# Design review: a minibinder against peptidyl-tRNA hydrolase

Target, peptidyl-tRNA hydrolase from Metschnikowiaceae: MSNTIIFFSVGNPGPMNRHSVGHLILKHLIEAFGASQLVKKGKYSFTKLENVFFVKSNSYMNESGASLKTFLSTERVSNSTIVILYDDFELNFPKVRIQNFKKNESHNGIKSVQKALLSLPNTVYKLGVGIGPKPQGASKDTMAAFVLADFTLAQKQSMVEALHATEEYASAIIDKDGEIGDCNKLNSRISKVLEA

Starting binder: LPEVDYGAEELTQEEQERILSELVELSPEEQERFFEEFLERNANLAVALFFWLFDARNDEETTEEDFQLIAQVIRSFLAAFARLKKRQRQ

Modelled complex:
């Protein structure tokens, strides 16, 4: 009996930018694992392959938690491992890492999910693609412009490498039936696989 | 195999649609060979086509049938990309 695994993407709707990286990861995973196309269900879109749900938030970044809660209740999904796919502005592009949630999250999508899941028994992790480094000495306005800017074509080439890394994480998580264990050990293992 | 102006700075919408329509008629192995040449000759342009394919795959006019055809083209690109990067490390 396999455990339920959920890959849930947060990000802005519209053109590809640093804040849409989570959705880009999800689209890649759907393709890589041969799942069917996403089906739109209002605040979320999803598809299922065996014990794995691929779920896209259709809401603004700060409302991502509401979309996830609506998915869980509407599709009657309980007791699952949830992996949030997102843009990590504390990690340098194009690195990828899996982490536990922090006590105080700064990313608006992650904050939204954290609040939504406070009362739920799900085990949750975040899988981020680095979008840093942040501009030095950046004002609030400069940071906002940075996360909304489109990637250059050269950065898009490096993004292809990051997508491959996310596939390795997803494969490892699925192979272990959602039992992620120590995030640092998983990060080290995937790093070694990518070097080969 | 589809013709590409490898000296171009951008692909037009029409060129991208033509290239896709030709690629879906090819075997995965033929698709991979096309992308290997494309990546070697103009990687930035090839990557631009790759991201355009994501948009085509997910627009609301895409049927499940077309989605799977485009997904196979995407997988062929990724296989070619991985193979080229491995050769460059040697």
């Amino acid at each position: 009996m396999s455990n339920t695994i959920i890959f849930f993407s947060v990000g802005n709707p519209g053109p590809m930018n640093r804040h849409s990286v989570g959705h880009l990861i999800l689209k890649h995973l759907i393709e890589a694992f041969g799942a069917s196309q996403l089906v739109k269900k209002g605040k979320y879109s999803f598809t299922k392959l065996e014990n794995v749900f691929f779920v896209k938030s259709n809401s603004y970044m700060n409302e991502s938690g509401a979309s996830l809660k609506t998915f869980l209740s509407t599709e009657r999904v309980s007791n699952s491992t949830i992996v949030i796919l997102y843009d990590d502005f504390e990690l340098n592009f194009p690195k990828v890492r899996i982490q536990n949630f922090k006590k105080n999250e700064s990313h608006n999508g992650i904050k939204s999910v954290q609040k939504a899941l406070l009362s739920l028994p799900n085990t949750v992790y975040k899988l981020g693609v680095g979008i840093g480094p942040k501009p030095q000495g950046a004002s609030k306005d400069t940071m906002a412009a940075f996360v909304l800017a489109d990637f250059t074509l050269a950065q898009k080439q490096s993004m292809v490498e990051a997508l491959h890394a996310t596939e390795e994480y997803a494969s490892a998580i699925i192979d272990k039936d959602g039992e992620i264990g120590d995030c640092n050990k998983l990060n080290s293992r995937i790093s070694k696989v990518l070097e080969a | 195999l589809p013709e590409v102006d490898y000296g171009a700075e951008e692909l037009t919408q029409e060129e991208q649609e033509r290239i896709l329509s030709e690629l879906v008629e090819l075997s995965p192995e033929e698709q991979e060979r096309f992308f290997e040449e494309f990546l070697e000759r103009n990687a930035n342009l090839a990557v631009a086509l790759f991201f355009w394919l994501f948009d085509a795959r997910n627009d609301e006019e895409t049927t499940e049938e077309d989605f799977q055809l485009i997904a196979q083209v995407i997988r062929s690109f990724l296989a070619a990309f991985a193979r080229l990067k491995k050769r460059q490390r040697q």

All structures and effects on binding here are computed predictions, presumably reasonable but not measured.

## Step 1: F51E and R75N

Binder F51 rests against target M16, L24, K156 and M159, while binder R75 hydrogen-bonds to the backbone of target E31. In the F51E/R75N variant, the predicted interaction is greatly weakened, and the starting design stays. No reliable binding arrangement emerges. Burying a charge at position 51 is a plausible cause, though R75N may contribute.

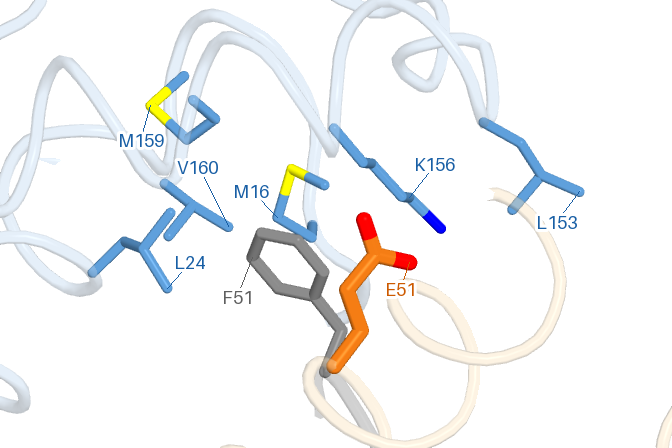
F51E overlaid on the earlier pose, with the old side chain gray, the new one orange, and target residues including M16, L24 and M159 blue. Throughout, dashed lines are the polar contacts of just the one model drawn; a bond that most other predictions lack is treated as absent in the text.

## Step 2: F54M

F54, on the binder's third helix, touches target L24 and L163. Predicted affinity following F54M turns out higher, making this the best design so far. M54 lies against target K27 and H28, and binder E60 gains contacts with target L38 and S45. Flexible methionine may fit this spot better than a rigid ring while keeping it hydrophobic.

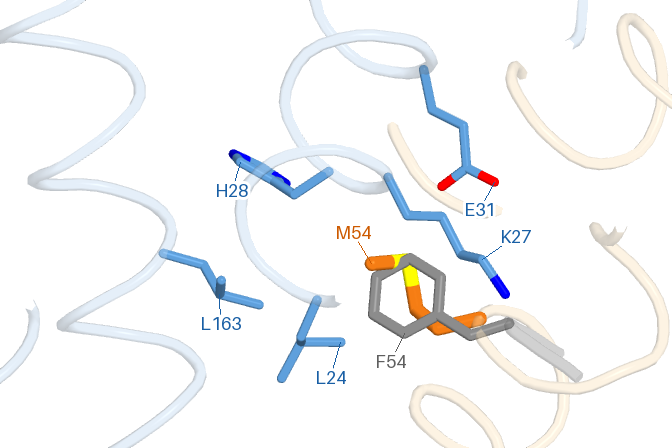
F54M with target L24, K27, H28 and L163.

## Step 3: E60K and R89E

Binder loop residue E60 touches target L38 and hydrogen-bonds to S45; R89, ending the binder's fourth helix, grazes target A196. Once both charges are reversed, the modelled interaction persists essentially unaltered, and neither mutation is kept. Neither new side chain holds a contact, while binder K86 gains a hydrogen bond to the backbone of target A196. The original contacts appear dispensable.

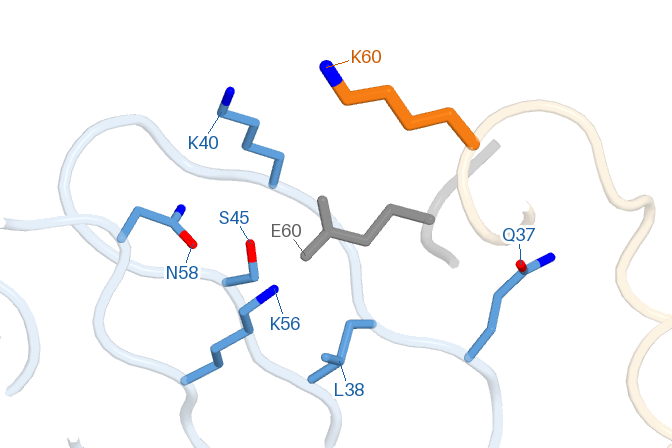
E60K with target L38, K40 and S45.

## Step 4: F51E

Binder F51, on the third helix, sits among target M16, L24, K156, M159 and V160. In the F51E variant, the computed interaction is much weaker, so F51 stays. The binder has no dependable placement on the target. This mutation suffices for the loss without R75N, probably because a largely nonpolar pocket cannot repay the cost of stripping water from a carboxylate.

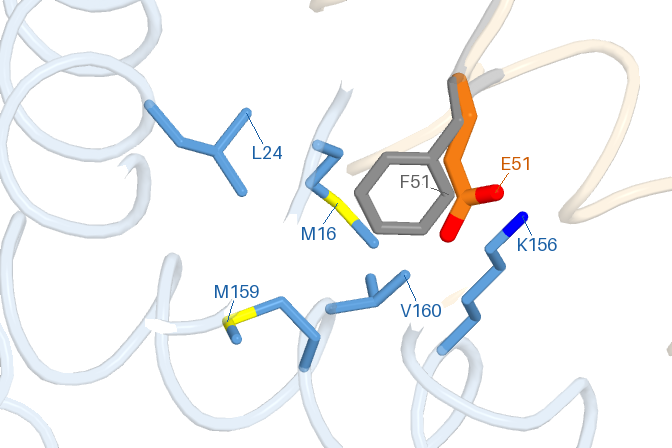
F51E overlaid on the earlier pose, with target M16, L24, K156, M159 and V160.

## Step 5: F50R

The neighboring binder residue, F50, covers target V160 and L163. Predicted affinity following F50R turns out far lower, and the mutation is dropped. The complex is too uncertain to assign contacts. Charged arginine presumably makes a poor partner for these aliphatic side chains.

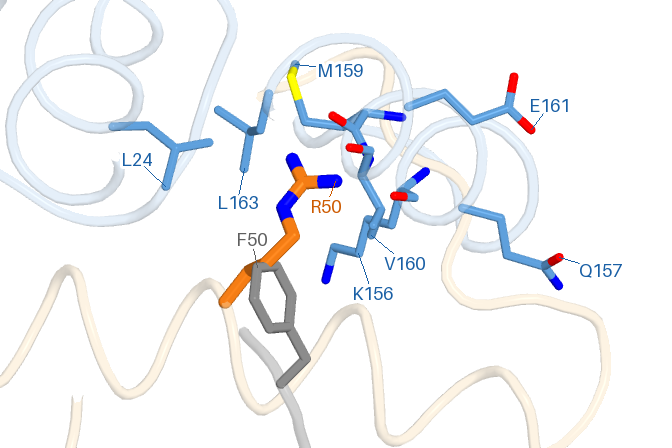
F50R overlaid on the earlier pose, with target residues including V160 and L163.

## Step 6: P28E, M54Q and E64S

P28, on the binder's second helix, has no lasting target contact. Binder M54 touches target K27 and H28, and binder E64 hydrogen-bonds to target S36 and the Q37 backbone. Once all three mutations are introduced, the predicted interaction weakens sharply, and none is kept. No well-defined complex remains. Added polarity at 54, shorter reach at 64 or a structural effect at 28 could each matter.

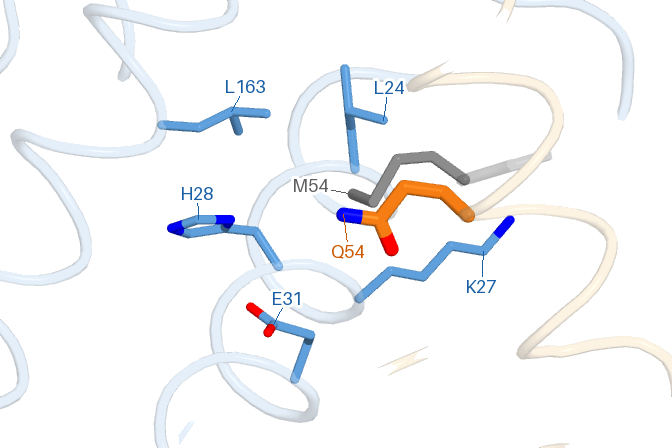
M54Q with target L24, K27 and H28.

## Step 7: N44D and N58D

On the binder's third helix, N44 touches target L153 and hydrogen-bonds to Q157, while N58 leans on target K27. In the N44D/N58D variant, the predicted interaction is greatly strengthened, and this becomes the best design so far.

Both aspartates keep the old contacts. Binder E60 trades target L38 and S45 for a salt bridge with K40, and binder E64 loses its hydrogen bond to target S36. Extra negative charge may complement nearby target lysines, but this step cannot separate the two mutations.

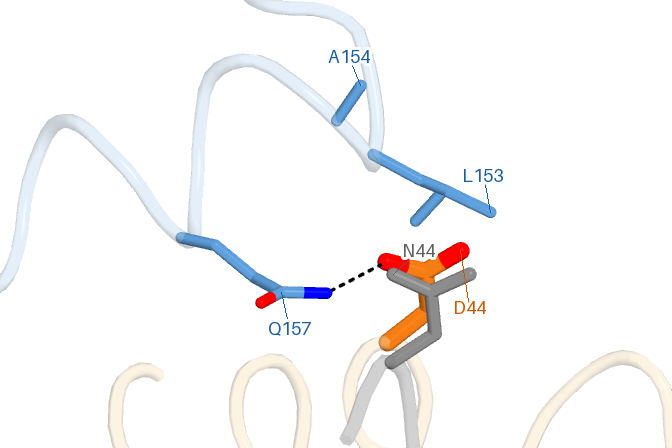
N44D with target L153, A154 and Q157.

## Step 8: F50I and F67Y

Binder F50 meets target V160 and L163; F67, on the binder's fourth helix, lies over target S36 and Q37. Computed affinity following F50I and F67Y turns out much lower, so both phenylalanines stay. I50 loses its hold on the target, and Y67 retains only Q37. Binder V47, F51 and M54 also shed contacts, although the fourth helix gains some. Isoleucine may lack the reach, and tyrosine's hydroxyl may fit poorly against the target loop.

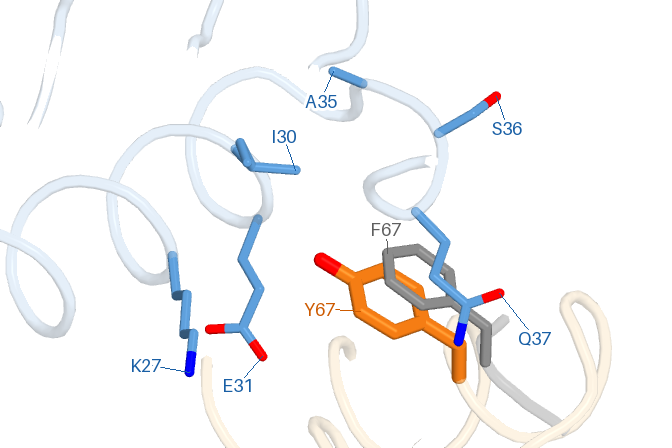
F67Y with target I30, E31, S36 and Q37.

## Step 9: E64D and F67Y

Binder E64 now only brushes target Q37, while binder F67 contacts both S36 and Q37 in that loop. Once E64D and F67Y are introduced, the modelled interaction weakens severely, and both are discarded. D64 remains marginal, Y67 again loses target S36, and contacts shift around target K27 and H28. Suspicion falls on the recurring F67Y, though neither step isolates it.

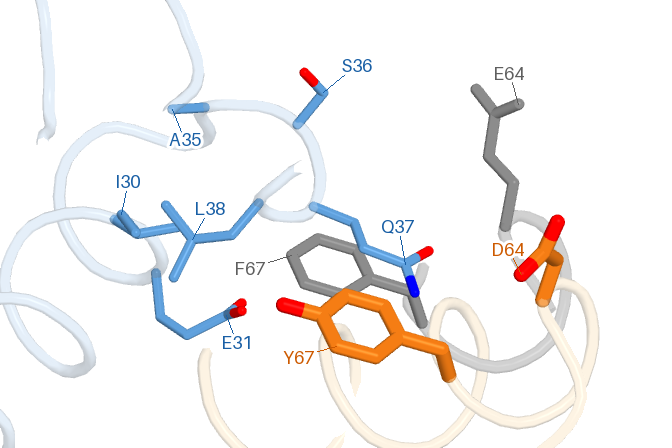
F67Y and E64D with target A35, S36 and Q37.

## Step 10: D58W and E60D

Binder D58 touches target K27, and binder E60 forms a salt bridge with target K40. In the D58W/E60D variant, the predicted interaction is weakened, and the best design so far stands. W58 spreads across target K27, I30, L38 and K56, but D60 loses the bridge, and another between binder R75 and target E31 disappears. The added packing perhaps fails to offset the lost charge interactions.

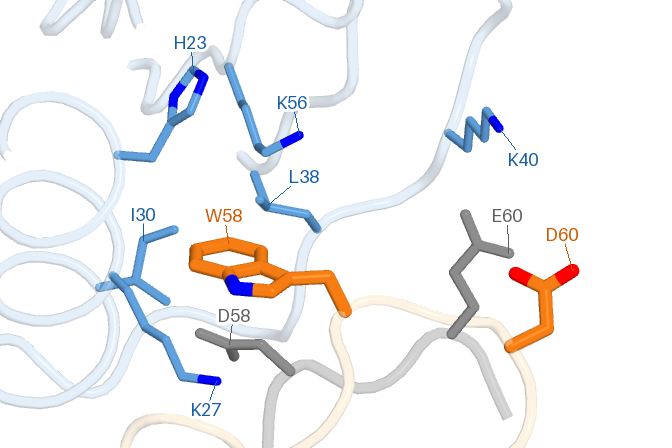
D58W and E60D with target K27, I30, L38, K40 and K56.

## Step 11: G7D and T63S

Both positions lie in binder loops: G7 makes no persistent target contact, and T63 skims target Q37. Expected affinity following G7D and T63S turns out about the same, and neither is carried forward. D7 and S63 engage the target as little as their predecessors, which probably accounts for the tolerance.

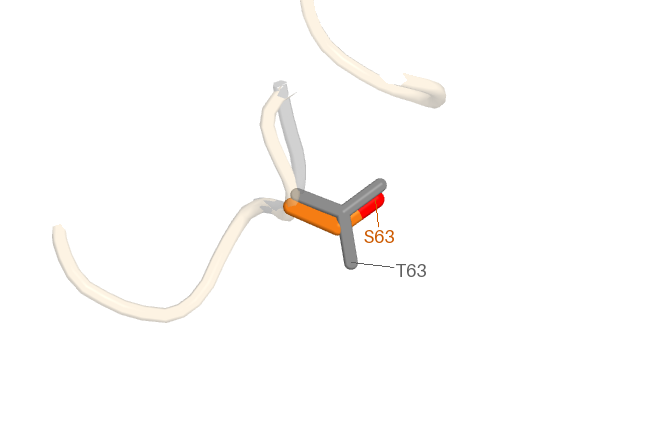
T63S, with no target residue near enough to draw.

## Step 12: F50E and R57K

On the binder's third helix, F50 rests on target V160 and L163, and R57 hydrogen-bonds to the backbone of target K27. Once F50E and R57K are introduced, the predicted interaction weakens drastically, and both are dropped. The binder cannot be placed reliably. Alongside step 5, this suggests that position 50 tolerates neither charge, although R57K could share responsibility.

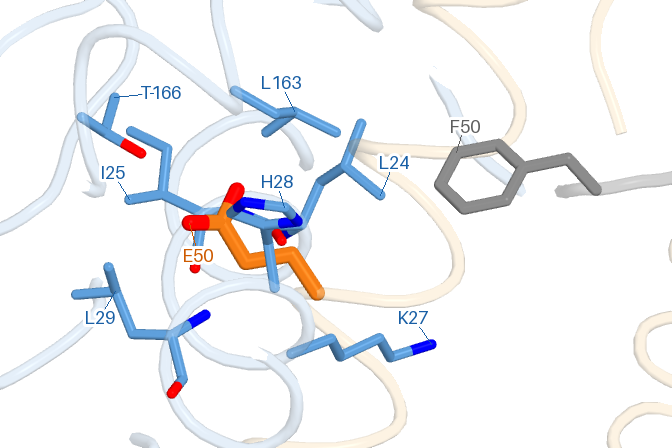
F50E overlaid on the earlier pose, with target residues including L24, H28 and L163.

## Step 13: W52F, D58A and K85R

Binder W52 has no stable target contact, D58 meets target K27, and K85 lightly touches target Q157 and E161. In the triple variant, the computed interaction is greatly weakened, so nothing is retained. R85 forms a salt bridge with target E161, but F52 and A58 hold no contacts, and binder D55 and E60 lose their bridges to target K27 and K40. Poorer charge pairing may be responsible, or W52F may disturb the binder's own packing.

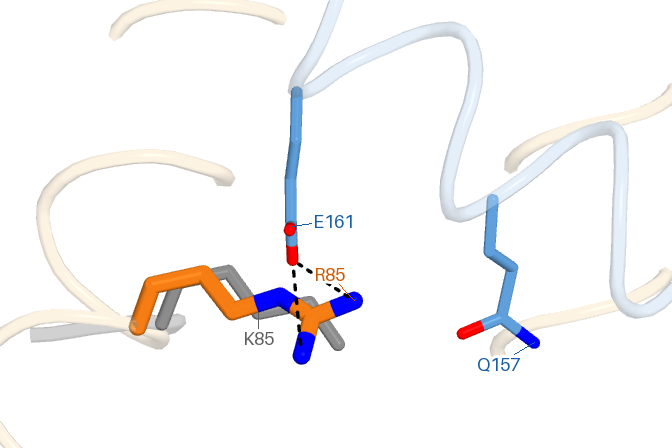
K85R with target Q157 and E161.

## Step 14: A71V

A71, on the binder's fourth helix, makes glancing contact with target E31. Predicted affinity following A71V turns out far lower, and alanine stays. There is no trustworthy arrangement from which to read new contacts. The helix probably passes too close to the target to admit a branched side chain, and valine's lower helix propensity may add to the cost.

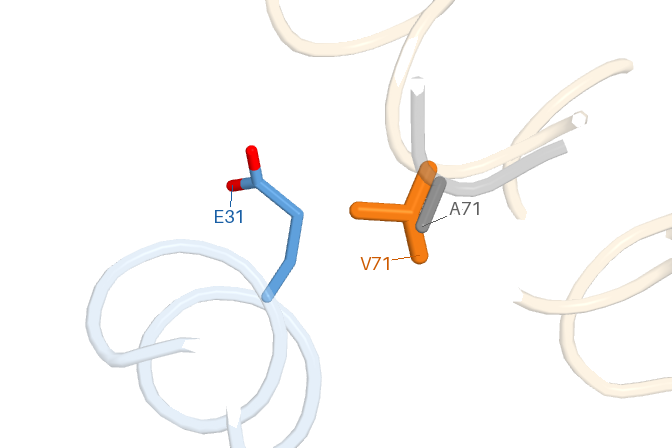
A71V with target E31.

## Step 15: R57A, L78M and A82V

Binder R57 hydrogen-bonds to the backbone of target K27. On the binder's fourth helix, L78 touches target H28, and A82 has no regular partner. Once all three mutations are introduced, the predicted interaction strengthens greatly, giving a new best design so far.

M78 reaches target V160 and H164, V82 also meets H164, and A57 only grazes target E31 and Q37. Binder M54 gains target L24, and binder D58 forms a salt bridge with target K27, while bridges from binder D55, E60 and R75 disappear. Broader hydrophobic packing plausibly outweighs those losses, but no single mutation can take the credit.

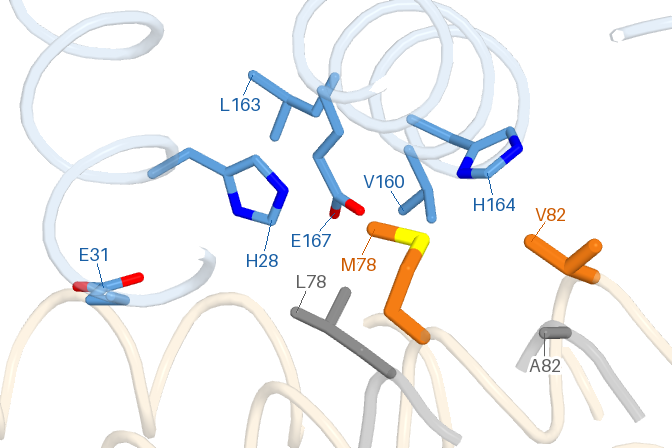
L78M and A82V with target H28, V160 and H164.

## Step 16: F50A and F67Q

Binder F50 covers target V160 and L163, and binder F67 now spans target I30, E31, S36 and Q37. In the F50A/F67Q variant, the modelled interaction is weakened, and neither mutation is kept. A50 falls out of contact, and Q67 holds only target Q37. Lost aromatic surface is the likely cause, perhaps cushioned as binder M54 and F77 pick up target L163 and V160, respectively.

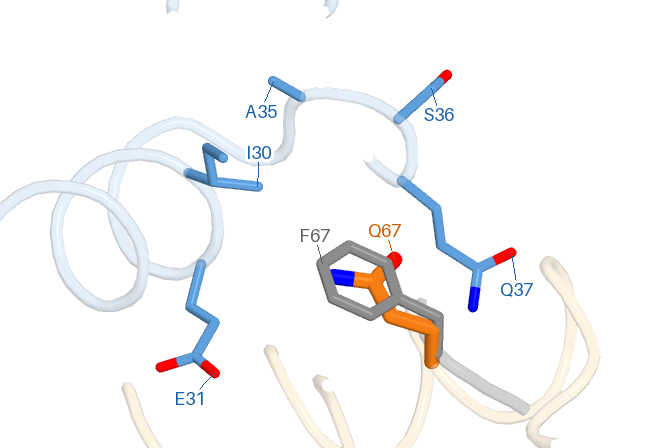
F67Q with target I30, E31, S36 and Q37.

## Step 17: D44N and T63S

Binder D44 touches target L153 and hydrogen-bonds to Q157, while binder T63 just reaches target Q37. Predicted affinity following D44N and T63S turns out essentially unchanged, so the best design so far stands. N44 keeps the hydrogen bond but loses target L153, and S63 stays peripheral. Charge at 44 seems unnecessary here, pointing tentatively to N58D as the main contributor in step 7.

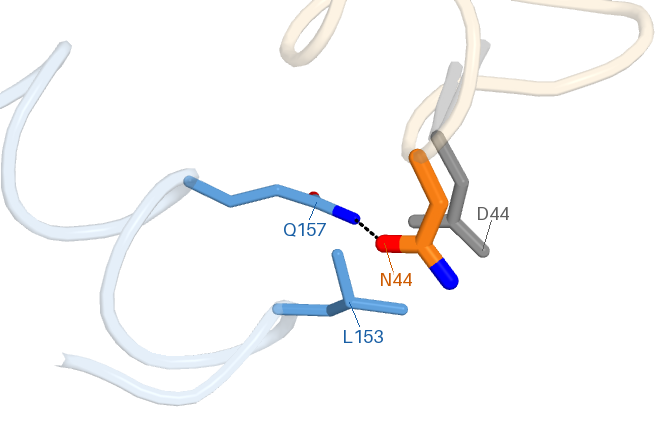
D44N with target L153 and Q157.

## Step 18: A48D, L49F and L84W

Binder A48 and L49, on the third helix, and L84, on the fourth, all lack consistent target contacts. Once the three mutations are introduced, the computed interaction persists at about the same strength, and none is adopted. D48 forms a salt bridge with target K156 and W84 touches target Q157, while F49 stays uninvolved. The contacts do not explain the lack of improvement.

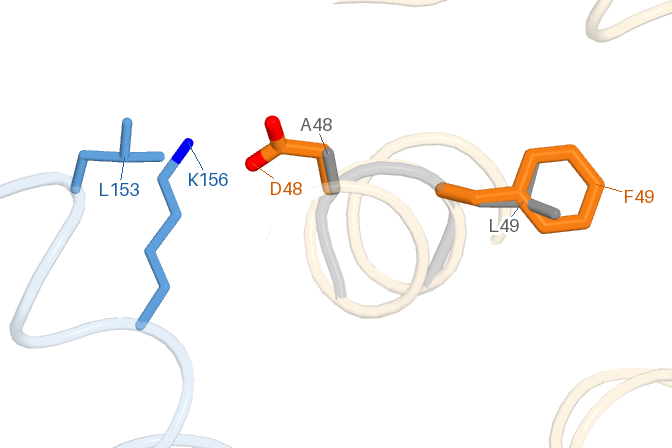
A48D and L49F with target L153 and K156.

## The final design and what the target wants

The best design overall comes from step 15. It carries N44D, F54M, R57A, N58D, L78M and A82V, and is predicted to bind far better than the start.

Final binder: LPEVDYGAEELTQEEQERILSELVELSPEEQERFFEEFLERNADLAVALFFWLMDAADDEETTEEDFQLIAQVIRSFMAAFVRLKKRQRQ

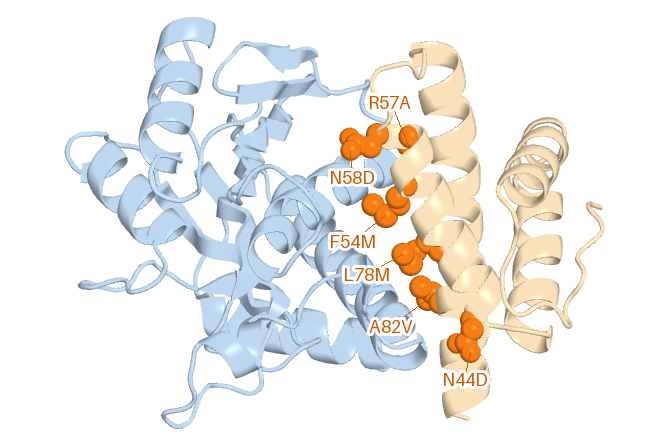
The whole final complex, with the target pale blue, the binder pale orange and side chains that differ from the start as orange spheres.

The predictions favor a hydrophobic face on the binder's third and fourth helices. Binder V47, F50, F51 and F81 surround target V160, with phenylalanine preferred over every replacement tried at 50 and 51. Methionine suits binder position 54, beside target L24, K27 and H28. Binder M78 and V82, favored in combination with A57, extend the packing to target H164. Near target E31 and the S36–Q37 loop, the preferred binder residues are phenylalanine at 67 and a small alanine at 71.

Around this face, the predictions favor aspartate at binder position 58, opposite target K27, and either aspartate or asparagine at 44 to hydrogen-bond with target Q157. Binder E64 supplies hydrogen bonds to target S36 and Q37, though its contribution is never isolated.

The predictions argue most clearly against charge at binder positions 50 and 51 and valine at 71, and less directly against tyrosine or glutamine at 67. Extra contacts or salt bridges at the rim do not reliably raise predicted affinity.